Supplementary Note: Replacements in a nanobody interface with a DUF2325 domain-containing protein

The nanobody covers a patch on a DUF2325 domain-containing protein from Nitrospinota, where one face of a helix meets the edge of neighboring strands and the loops beside them. Part of this patch is greasy and part is charged. All structures and outcomes described here are computed predictions; none is a laboratory measurement.

Target sequence: MSVAIIGGLDRLKRSYERECRNRGFDARVFSQRIPNMARRMDGVNRILIFTGTVAHPMVTEAVRVAKENNIPVDRCHSSSISALKRCLSGLI

Starting nanobody sequence: DVQLVESGGGSVQAGGSLRLSCAASGRTFSIEFMAWFRQAPGKEREFVVAIHWDSGSASYADSVKGRFTISVDNAKDTVYLQMNSLKPEDTAVYYCAAYVVDESTGRLYAYWGLGTQVTVSS

The two are predicted to dock like this:
């Protein structure tokens, strides 16, 4: 299962990836705005958004891409590793 | 389900002001934030402004910063967009969007209004 993580803290990016890998998820982390987000979502099955640590335009773009590709979007309020663990448990 | 109705659009001369409203109804759950988008003829829809529902924290596109102000009236479940110093480049259909969490699933969804026309003539 491929998960795109939107938002969070740059310094935790590798920790997010590691926690996903430990649970059998293939993760792509987008902690900063990048052009052509849609092209980077190829093969993504789920989107997880850290709504407390994300720029509004990143959320609006991610939701648009998700709708166009029928990808579910889940909200995770906090961007801590503990919060990520809880949010990832809800995906399975 | 959330239903959104925009109002307040119209025609104005450059330098003028308009106030847009977006009334939300049918809401019994969490709105994370609300946003305004605009789409000019032949152009892609673009982000204008968003505001977190609970905190009132707002972010603006650079092209409108300093001229547009978003606000919330919690009593009426309504957001407003005050548009000052309007330019012909601001001419577009303005759309309201609400970004809502379905509390039973944790899913985040967007709901859209039908839009209101703003025309700024030079």
């Amino acid at each position: 299962m491929s998960v795109a993580i939107i938002g969070g803290l740059d310094r935790l990016k590798r920790s997010y990836e590691r926690e996903c890998r430990n649970r059998g998820f293939d993760a792509r982390v987008f902690s900063q705005r990048i052009p052509n987000m849609a092209r980077r979502m190829d093969g993504v099955n789920r989107i997880l958004i850290f709504t407390g640590t994300v720029a509004h335009p990143m959320v609006t773009e991610a939701v648009r891409v998700a709708k166009e590709n029928n990808i579910p979007v889940d909200r995770c309020h906090s961007s801590s590793i503990s919060a990520l663990k809880r949010c990832l448990s809800g995906l399975i | 389900d959330v239903q959104l109705v925009e109002s307040g659009g119209g025609s104005v001369q450059a330098g003028g002001s308009l106030r847009l409203s977006c009334a939300a109804s049918g809401r019994t759950f969490s709105i994370e934030f609300m946003a305004w988008f605009r789409q000019a003829p032949g152009k892609e829809r673009e982000f204008v402004v968003a505001i977190h529902w609970d905190s009132g924290s707002a972010s603006y596109a650079d092209s409108v910063k300093g001229r547009f102000t978003i606000s919330v009236d919690n009593a009426k479940d309504t957001v407003y967009l005050q548009m000052n110093s309007l330019k012909p480049e601001d001419t577009a259909v303005y759309y309201c969007a609400a970004y809502v969490v379905d509390e039973s699933t944790g899913r985040l969804y967007a709901y859209w209004g039908l839009g209101t026309q703003v025309t700024v003539s030079s």

Residues are numbered sequentially along each chain as shown, not by an antibody scheme. On the target, the helical part of the patch comprises H56, P57, V59, T60, V63 and K67. The strands contribute R46, V73, D74 and R75, and the loops T51 and P72. In the starting model, binder residues F33 (CDR1), F37 and F47 (framework), A50 (CDR2) and Y99 (CDR3) lie against the helix. Binder H52 and S59, both in CDR2, hydrogen-bond to target H56. Near the strands, binder E32 forms a salt bridge with target R75 and binder R107 forms one with target D74, while the backbones of binder G106 and L108 pair with those of target R75 and V73. Each variant below is compared with the parent, meaning the best design up to that point.

Variant 1. I51M exchanges one hydrophobic CDR2 side chain for another. Predicted binding is essentially unchanged, and the starting design remains the parent. Binder I51 makes only slight contact with target H56, and M51 does the same. Nearby, the side chain of binder H52 now hydrogen-bonds to the backbone of target T51. The similar outcome is plausibly due to the similar character of the two side chains at a position that contributes little contact.

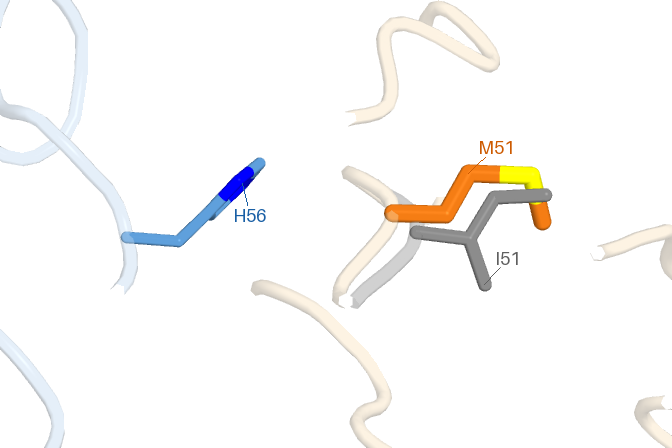
Close-up of I51M, with the old side chain in gray, the new one in orange and target residue H56 in blue. Each close-up shows one of several predicted models, with close polar atoms joined by dashes; only those that persist from model to model count as bonds in the text.

Variant 2. A50T places a slightly larger, polar side chain in CDR2. It comes out far behind in the prediction, so the parent is retained. In the parent, the small A50 sits against target H56; with T50, the model no longer settles on a reliable placement of the nanobody. A likely reason is that this spot has little room for added bulk or polarity.

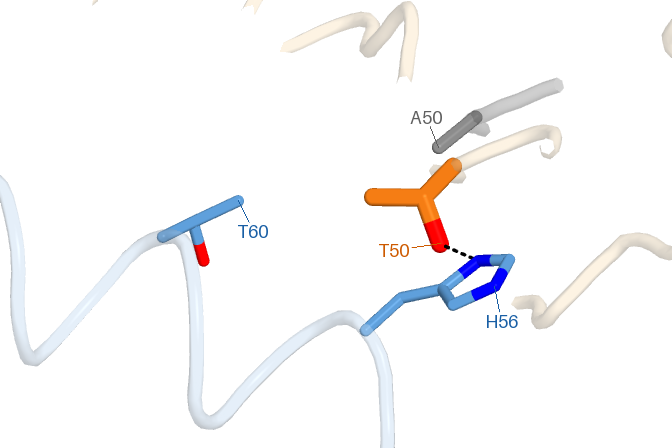
Close-up of A50T beside target residues H56 and T60.

Variant 3. I51M + G106N joins the CDR2 replacement seen above to a new one in CDR3. Together they come out ahead in the prediction, and the pair is carried forward as the new parent. M51 still touches target H56 only lightly. N106 keeps the backbone pairing that G106 has with target R75, and its side chain adds a hydrogen bond to the R75 backbone. Since I51M alone changes little, the gain probably depends on N106, although G106N is not tested by itself.

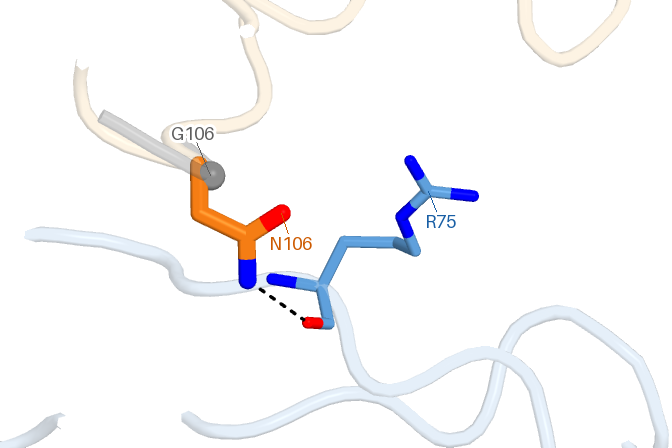
Close-up of G106N beside target residue R75.

Variant 4. H52M replaces a polar aromatic side chain in CDR2 with a flexible hydrophobic one. Predicted binding is about level with the parent, which stays in place. The side chain of H52 hydrogen-bonds to the backbone of target T51; M52 gives this up and rests against target H56 instead. One interpretation is that the new hydrophobic contact roughly offsets the lost polar one.

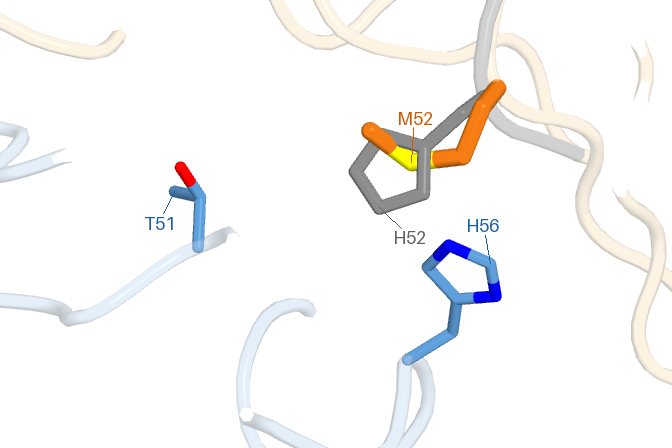
Close-up of H52M beside target residues T51 and H56.

Variant 5. F33N + H52L changes CDR1 and CDR2 at once, putting a polar side chain at 33 and a hydrophobic one at 52. Predicted binding is greatly reduced, and the parent is kept. F33 lies against target H56, V59 and T60, while H52 hydrogen-bonds to the backbone of target T51. Neither replacement has a dependable modelled position. Losing a large aromatic side chain from a mostly greasy contact is a plausible cause, but the pair does not separate the two effects.

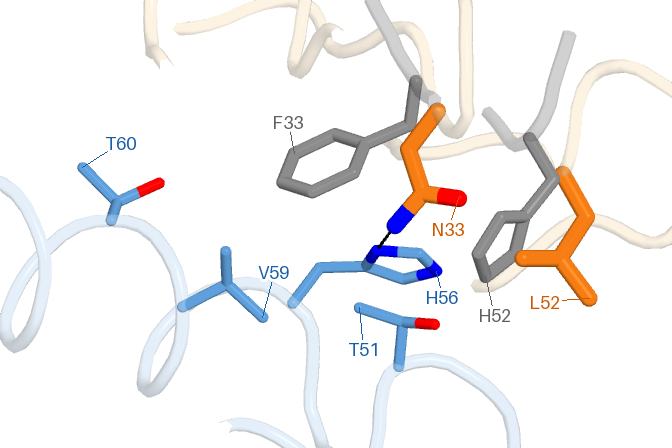
Close-up of F33N and H52L beside target residues T51, H56, V59 and T60.

Variant 6. V101D introduces a negative charge into CDR3 in place of a hydrophobic side chain. The variant falls far behind in the prediction and is not carried forward. In the parent, V101 rests against target R75. An acid might be expected to attract that arginine, yet the model finds no trustworthy pose for D101. The opposite charge evidently does not make up for the loss of V101 here, and the contacts do not show why.

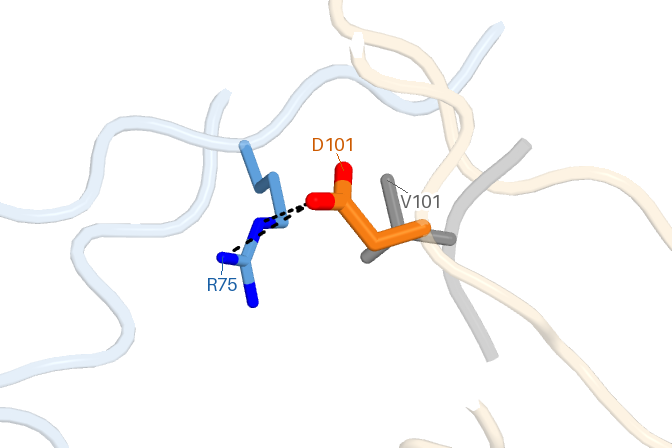
Close-up of V101D beside target residue R75.

Variant 7. H52G removes the side chain at this CDR2 position altogether. It comes out far ahead in the prediction and becomes the new parent, which now carries M51, G52 and N106. The hydrogen bond from H52 to the backbone of target T51 disappears, leaving G52 in slight contact with target H56. Other contacts are also lost: binder E32 no longer hydrogen-bonds to T51, F47 moves off H56, and L108 moves off V73. The listed contacts therefore do not explain the large gain.

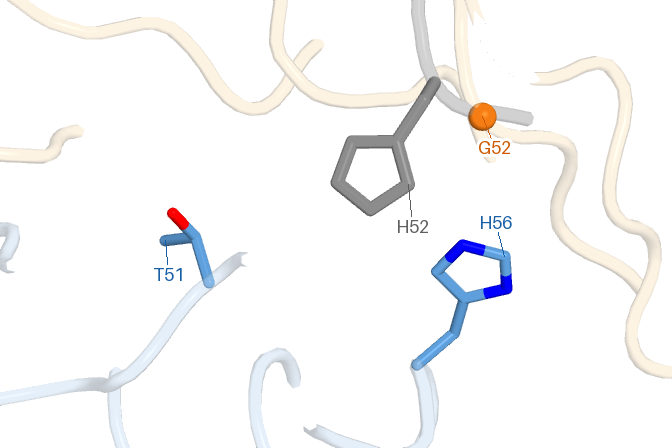
Close-up of H52G beside target residues T51 and H56.

Variant 8. G52K puts a long, positively charged side chain where the parent now has glycine. Predicted binding is reduced, and G52 stays. Binder K52 makes light contact with target T51, G52, H56 and H77, more neighbors than the glycine has. Elsewhere, E32 regains its hydrogen bond to T51 and the backbone of S57 gains one to H56, but S59 loses its own bond to H56 and F33 shifts from T60 to T51. Lysine gains no acidic partner in these contacts, which may be why its extra reach does not help.

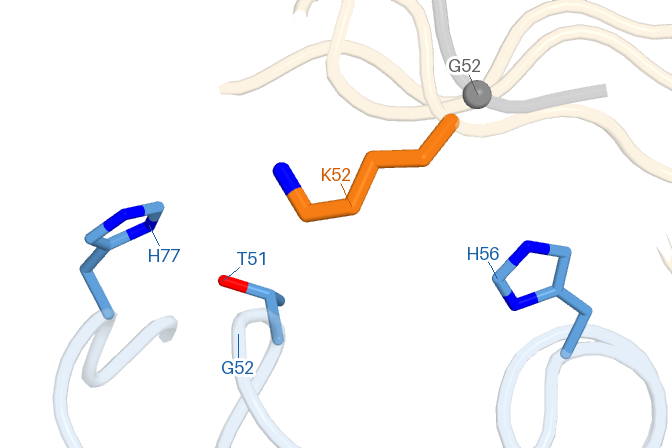
Close-up of G52K beside target residues T51, G52, H56 and H77.

Variant 9. Y99F takes only the hydroxyl group from a CDR3 tyrosine. The variant comes out behind in the prediction, so Y99 is kept. Both the tyrosine and the phenylalanine lie against target T60 and V63, and the one listed loss is elsewhere, where binder E32 no longer rests on T51. The result suggests that the hydroxyl is useful here, although no hydrogen bond from it is recorded.

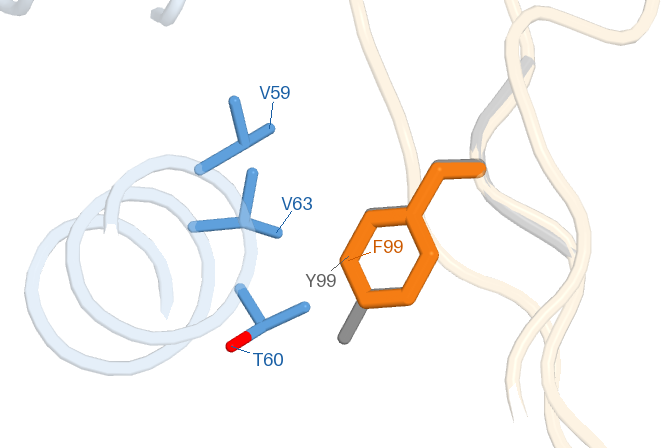
Close-up of Y99F beside target residues V59, T60 and V63.

Variant 10. R107M trades a positively charged CDR3 side chain for an uncharged one. Predicted binding is reduced, and the parent stands. R107 forms a salt bridge with target D74 and rests against P72, though it also lies near the like-charged target R46. M107 keeps only the P72 contact, while binder E32 gains contact with target R75. The loss of the ionic pairing with D74 is the likely reason, and it seems to outweigh any relief from the nearby R46.

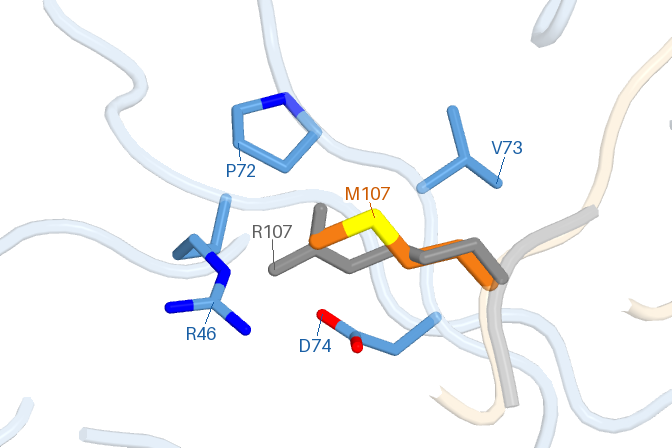
Close-up of R107M beside target residues R46, P72, V73 and D74.

Variant 11. A50R sets a long, charged side chain at the CDR2 position occupied by alanine. It lands far behind the parent in the prediction and is dropped. A50 sits closely against target H56, whereas the model offers no convincing pose with R50. As with A50T, the simplest inference is that a larger, polar side chain does not suit this tight spot.

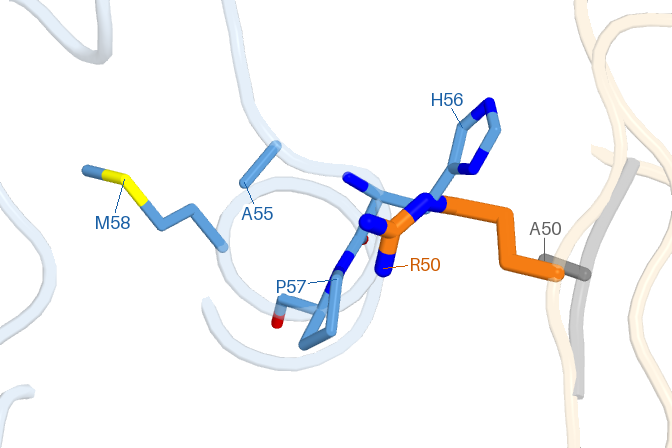
Close-up of A50R, with the variant laid onto the earlier design's pose, beside target residues A55, H56, P57 and M58.

Variant 12. Y99H swaps the CDR3 tyrosine for a smaller, more polar ring. Predicted binding is greatly reduced, and Y99 remains in the parent. The tyrosine covers target T60 and V63; with H99, the predicted complex loses its well-defined arrangement. Histidine probably supplies too little hydrophobic surface, which would fit the milder loss seen with phenylalanine.

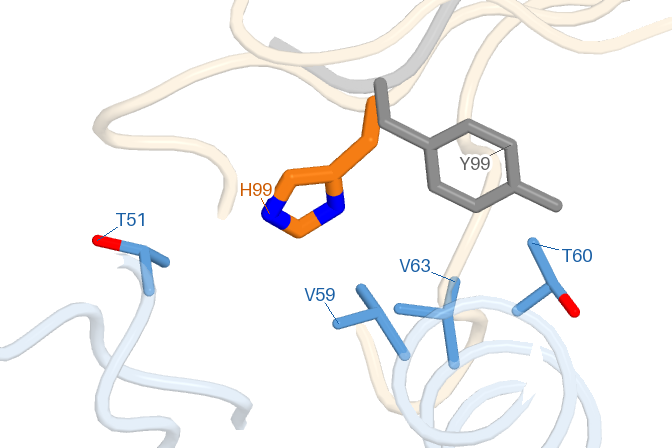
Close-up of Y99H, with the variant laid onto the earlier design's pose, beside target residues T51, V59, T60 and V63.

Variant 13. S59R replaces a small polar CDR2 side chain with a large, positively charged one. The prediction puts it far behind, and the parent is unchanged. S59 both touches target H56 and hydrogen-bonds to it, but R59 cannot be placed with confidence. Size and added charge are both plausible causes, and this replacement does not tell them apart.

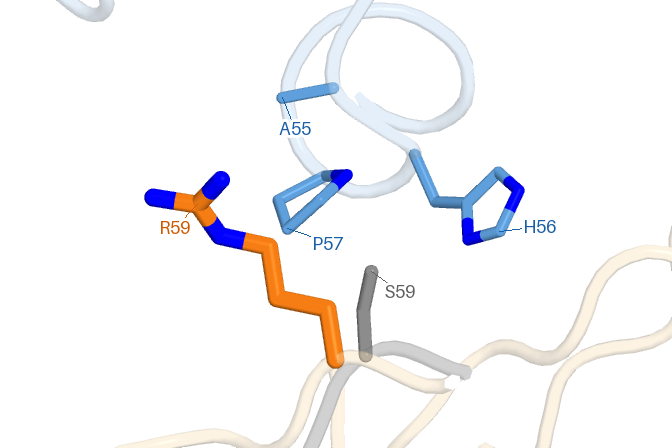
Close-up of S59R beside target residues A55, H56 and P57.

Variant 14. S57N + Y99R alters CDR2 and CDR3 together. Predicted binding is greatly reduced, and neither replacement is retained. S57 makes only slight contact with target H56, while Y99 lies against T60 and V63; the model gives no firm position for N57 or R99. Exchanging an aromatic side chain for a charged one beside V63 is a likely contributor, in keeping with the other Y99 variants, but S57N is not tested alone.

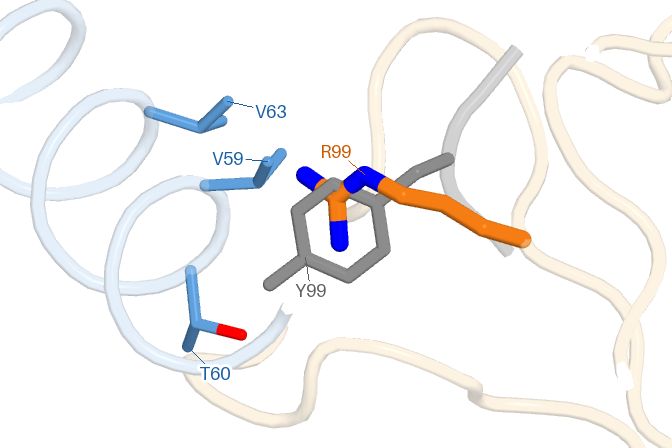
Close-up of Y99R beside target residues V59, T60 and V63.

Variant 15. A110D adds a negative charge near the end of CDR3. It comes out ahead in the prediction and joins M51, G52 and N106 in the new parent. A110 makes slight contact with target V63. D110 lies against both V63 and K67 and forms a salt bridge with K67, while binder L108 again contacts V73. The pairing of opposite charges is the natural explanation for the gain.

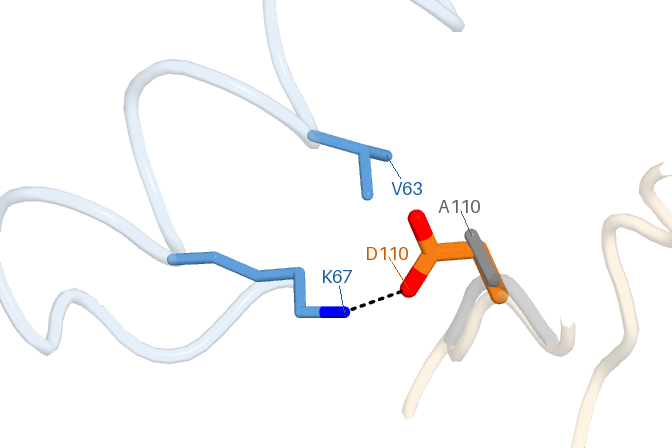
Close-up of A110D beside target residues V63 and K67.

Variant 16. S59D + N106T combines an acidic replacement in CDR2 with a smaller polar one in CDR3. The pair falls far behind in the prediction, leaving the parent as it was. D59 keeps a hydrogen bond to target H56, adds one to the H56 backbone and also reaches P57. T106 keeps the backbone pairing with R75 and gains a hydrogen bond to D74. These contacts look at least as rich as before, so they do not explain the loss, and the two effects cannot be separated.

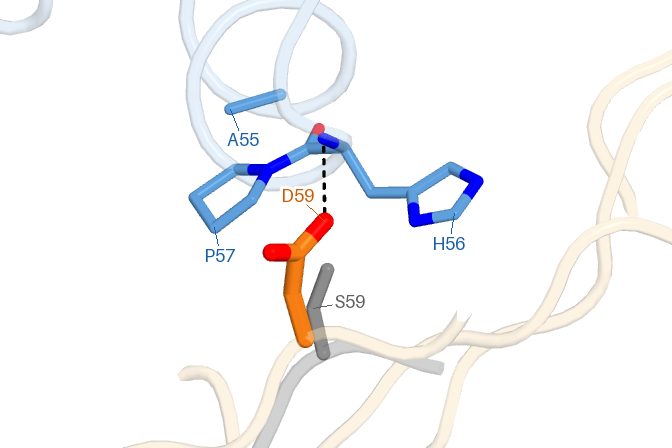
Close-up of S59D beside target residues A55, H56 and P57.

The best design overall is therefore the parent from variant 15, which carries I51M + H52G + G106N + A110D. Its predicted binding is greatly improved over the starting design, and its interface is modelled with confidence.

Final nanobody sequence: DVQLVESGGGSVQAGGSLRLSCAASGRTFSIEFMAWFRQAPGKEREFVVAMGWDSGSASYADSVKGRFTISVDNAKDTVYLQMNSLKPEDTAVYYCAAYVVDESTNRLYDYWGLGTQVTVSS

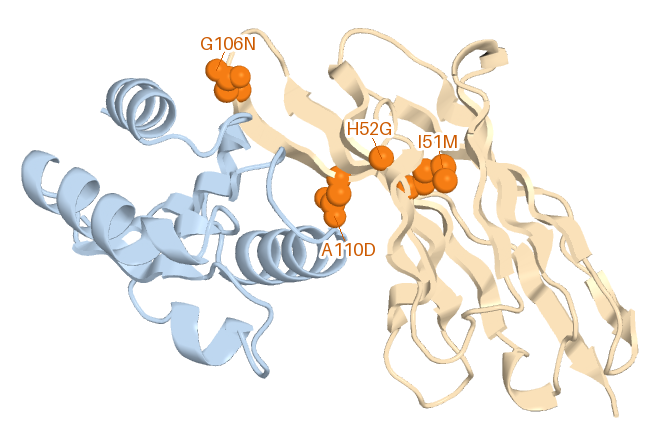
The whole final complex, with the target in pale blue, the binder in pale orange and the side chains that differ from the start shown as orange spheres.

Taken together, the predictions favor a binder that meets the helix with a greasy, closely fitted surface and the strands with well-matched charges. Against H56, V59, T60 and V63, they favor aromatic side chains at 33 and 99. Tyrosine is the best residue tried at 99, with phenylalanine behind it and histidine far behind; the evidence at 33 comes only from a paired variant. Position 50 calls for a small side chain, since both threonine and arginine fare badly there. Serine is also the safest choice at 59, where arginine does poorly alone and aspartate does poorly in a pair. At 52, glycine is strongly favored over histidine and lysine, for reasons the contacts leave open.

Toward the strands and the end of the helix, the predictions favor arginine at 107 to pair with D74, aspartate at 110 to pair with K67, and valine at 101 beside R75. Asparagine at 106 is probably helpful, though it is never isolated. E32 also pairs with R75 in the final model, but it is never varied, so its importance is untested. The main things to avoid are bulk at 50, loss of the aromatic ring at 99, and the assumption that an opposite charge or an extra contact must help: V101D and S59D + N106T both argue against it.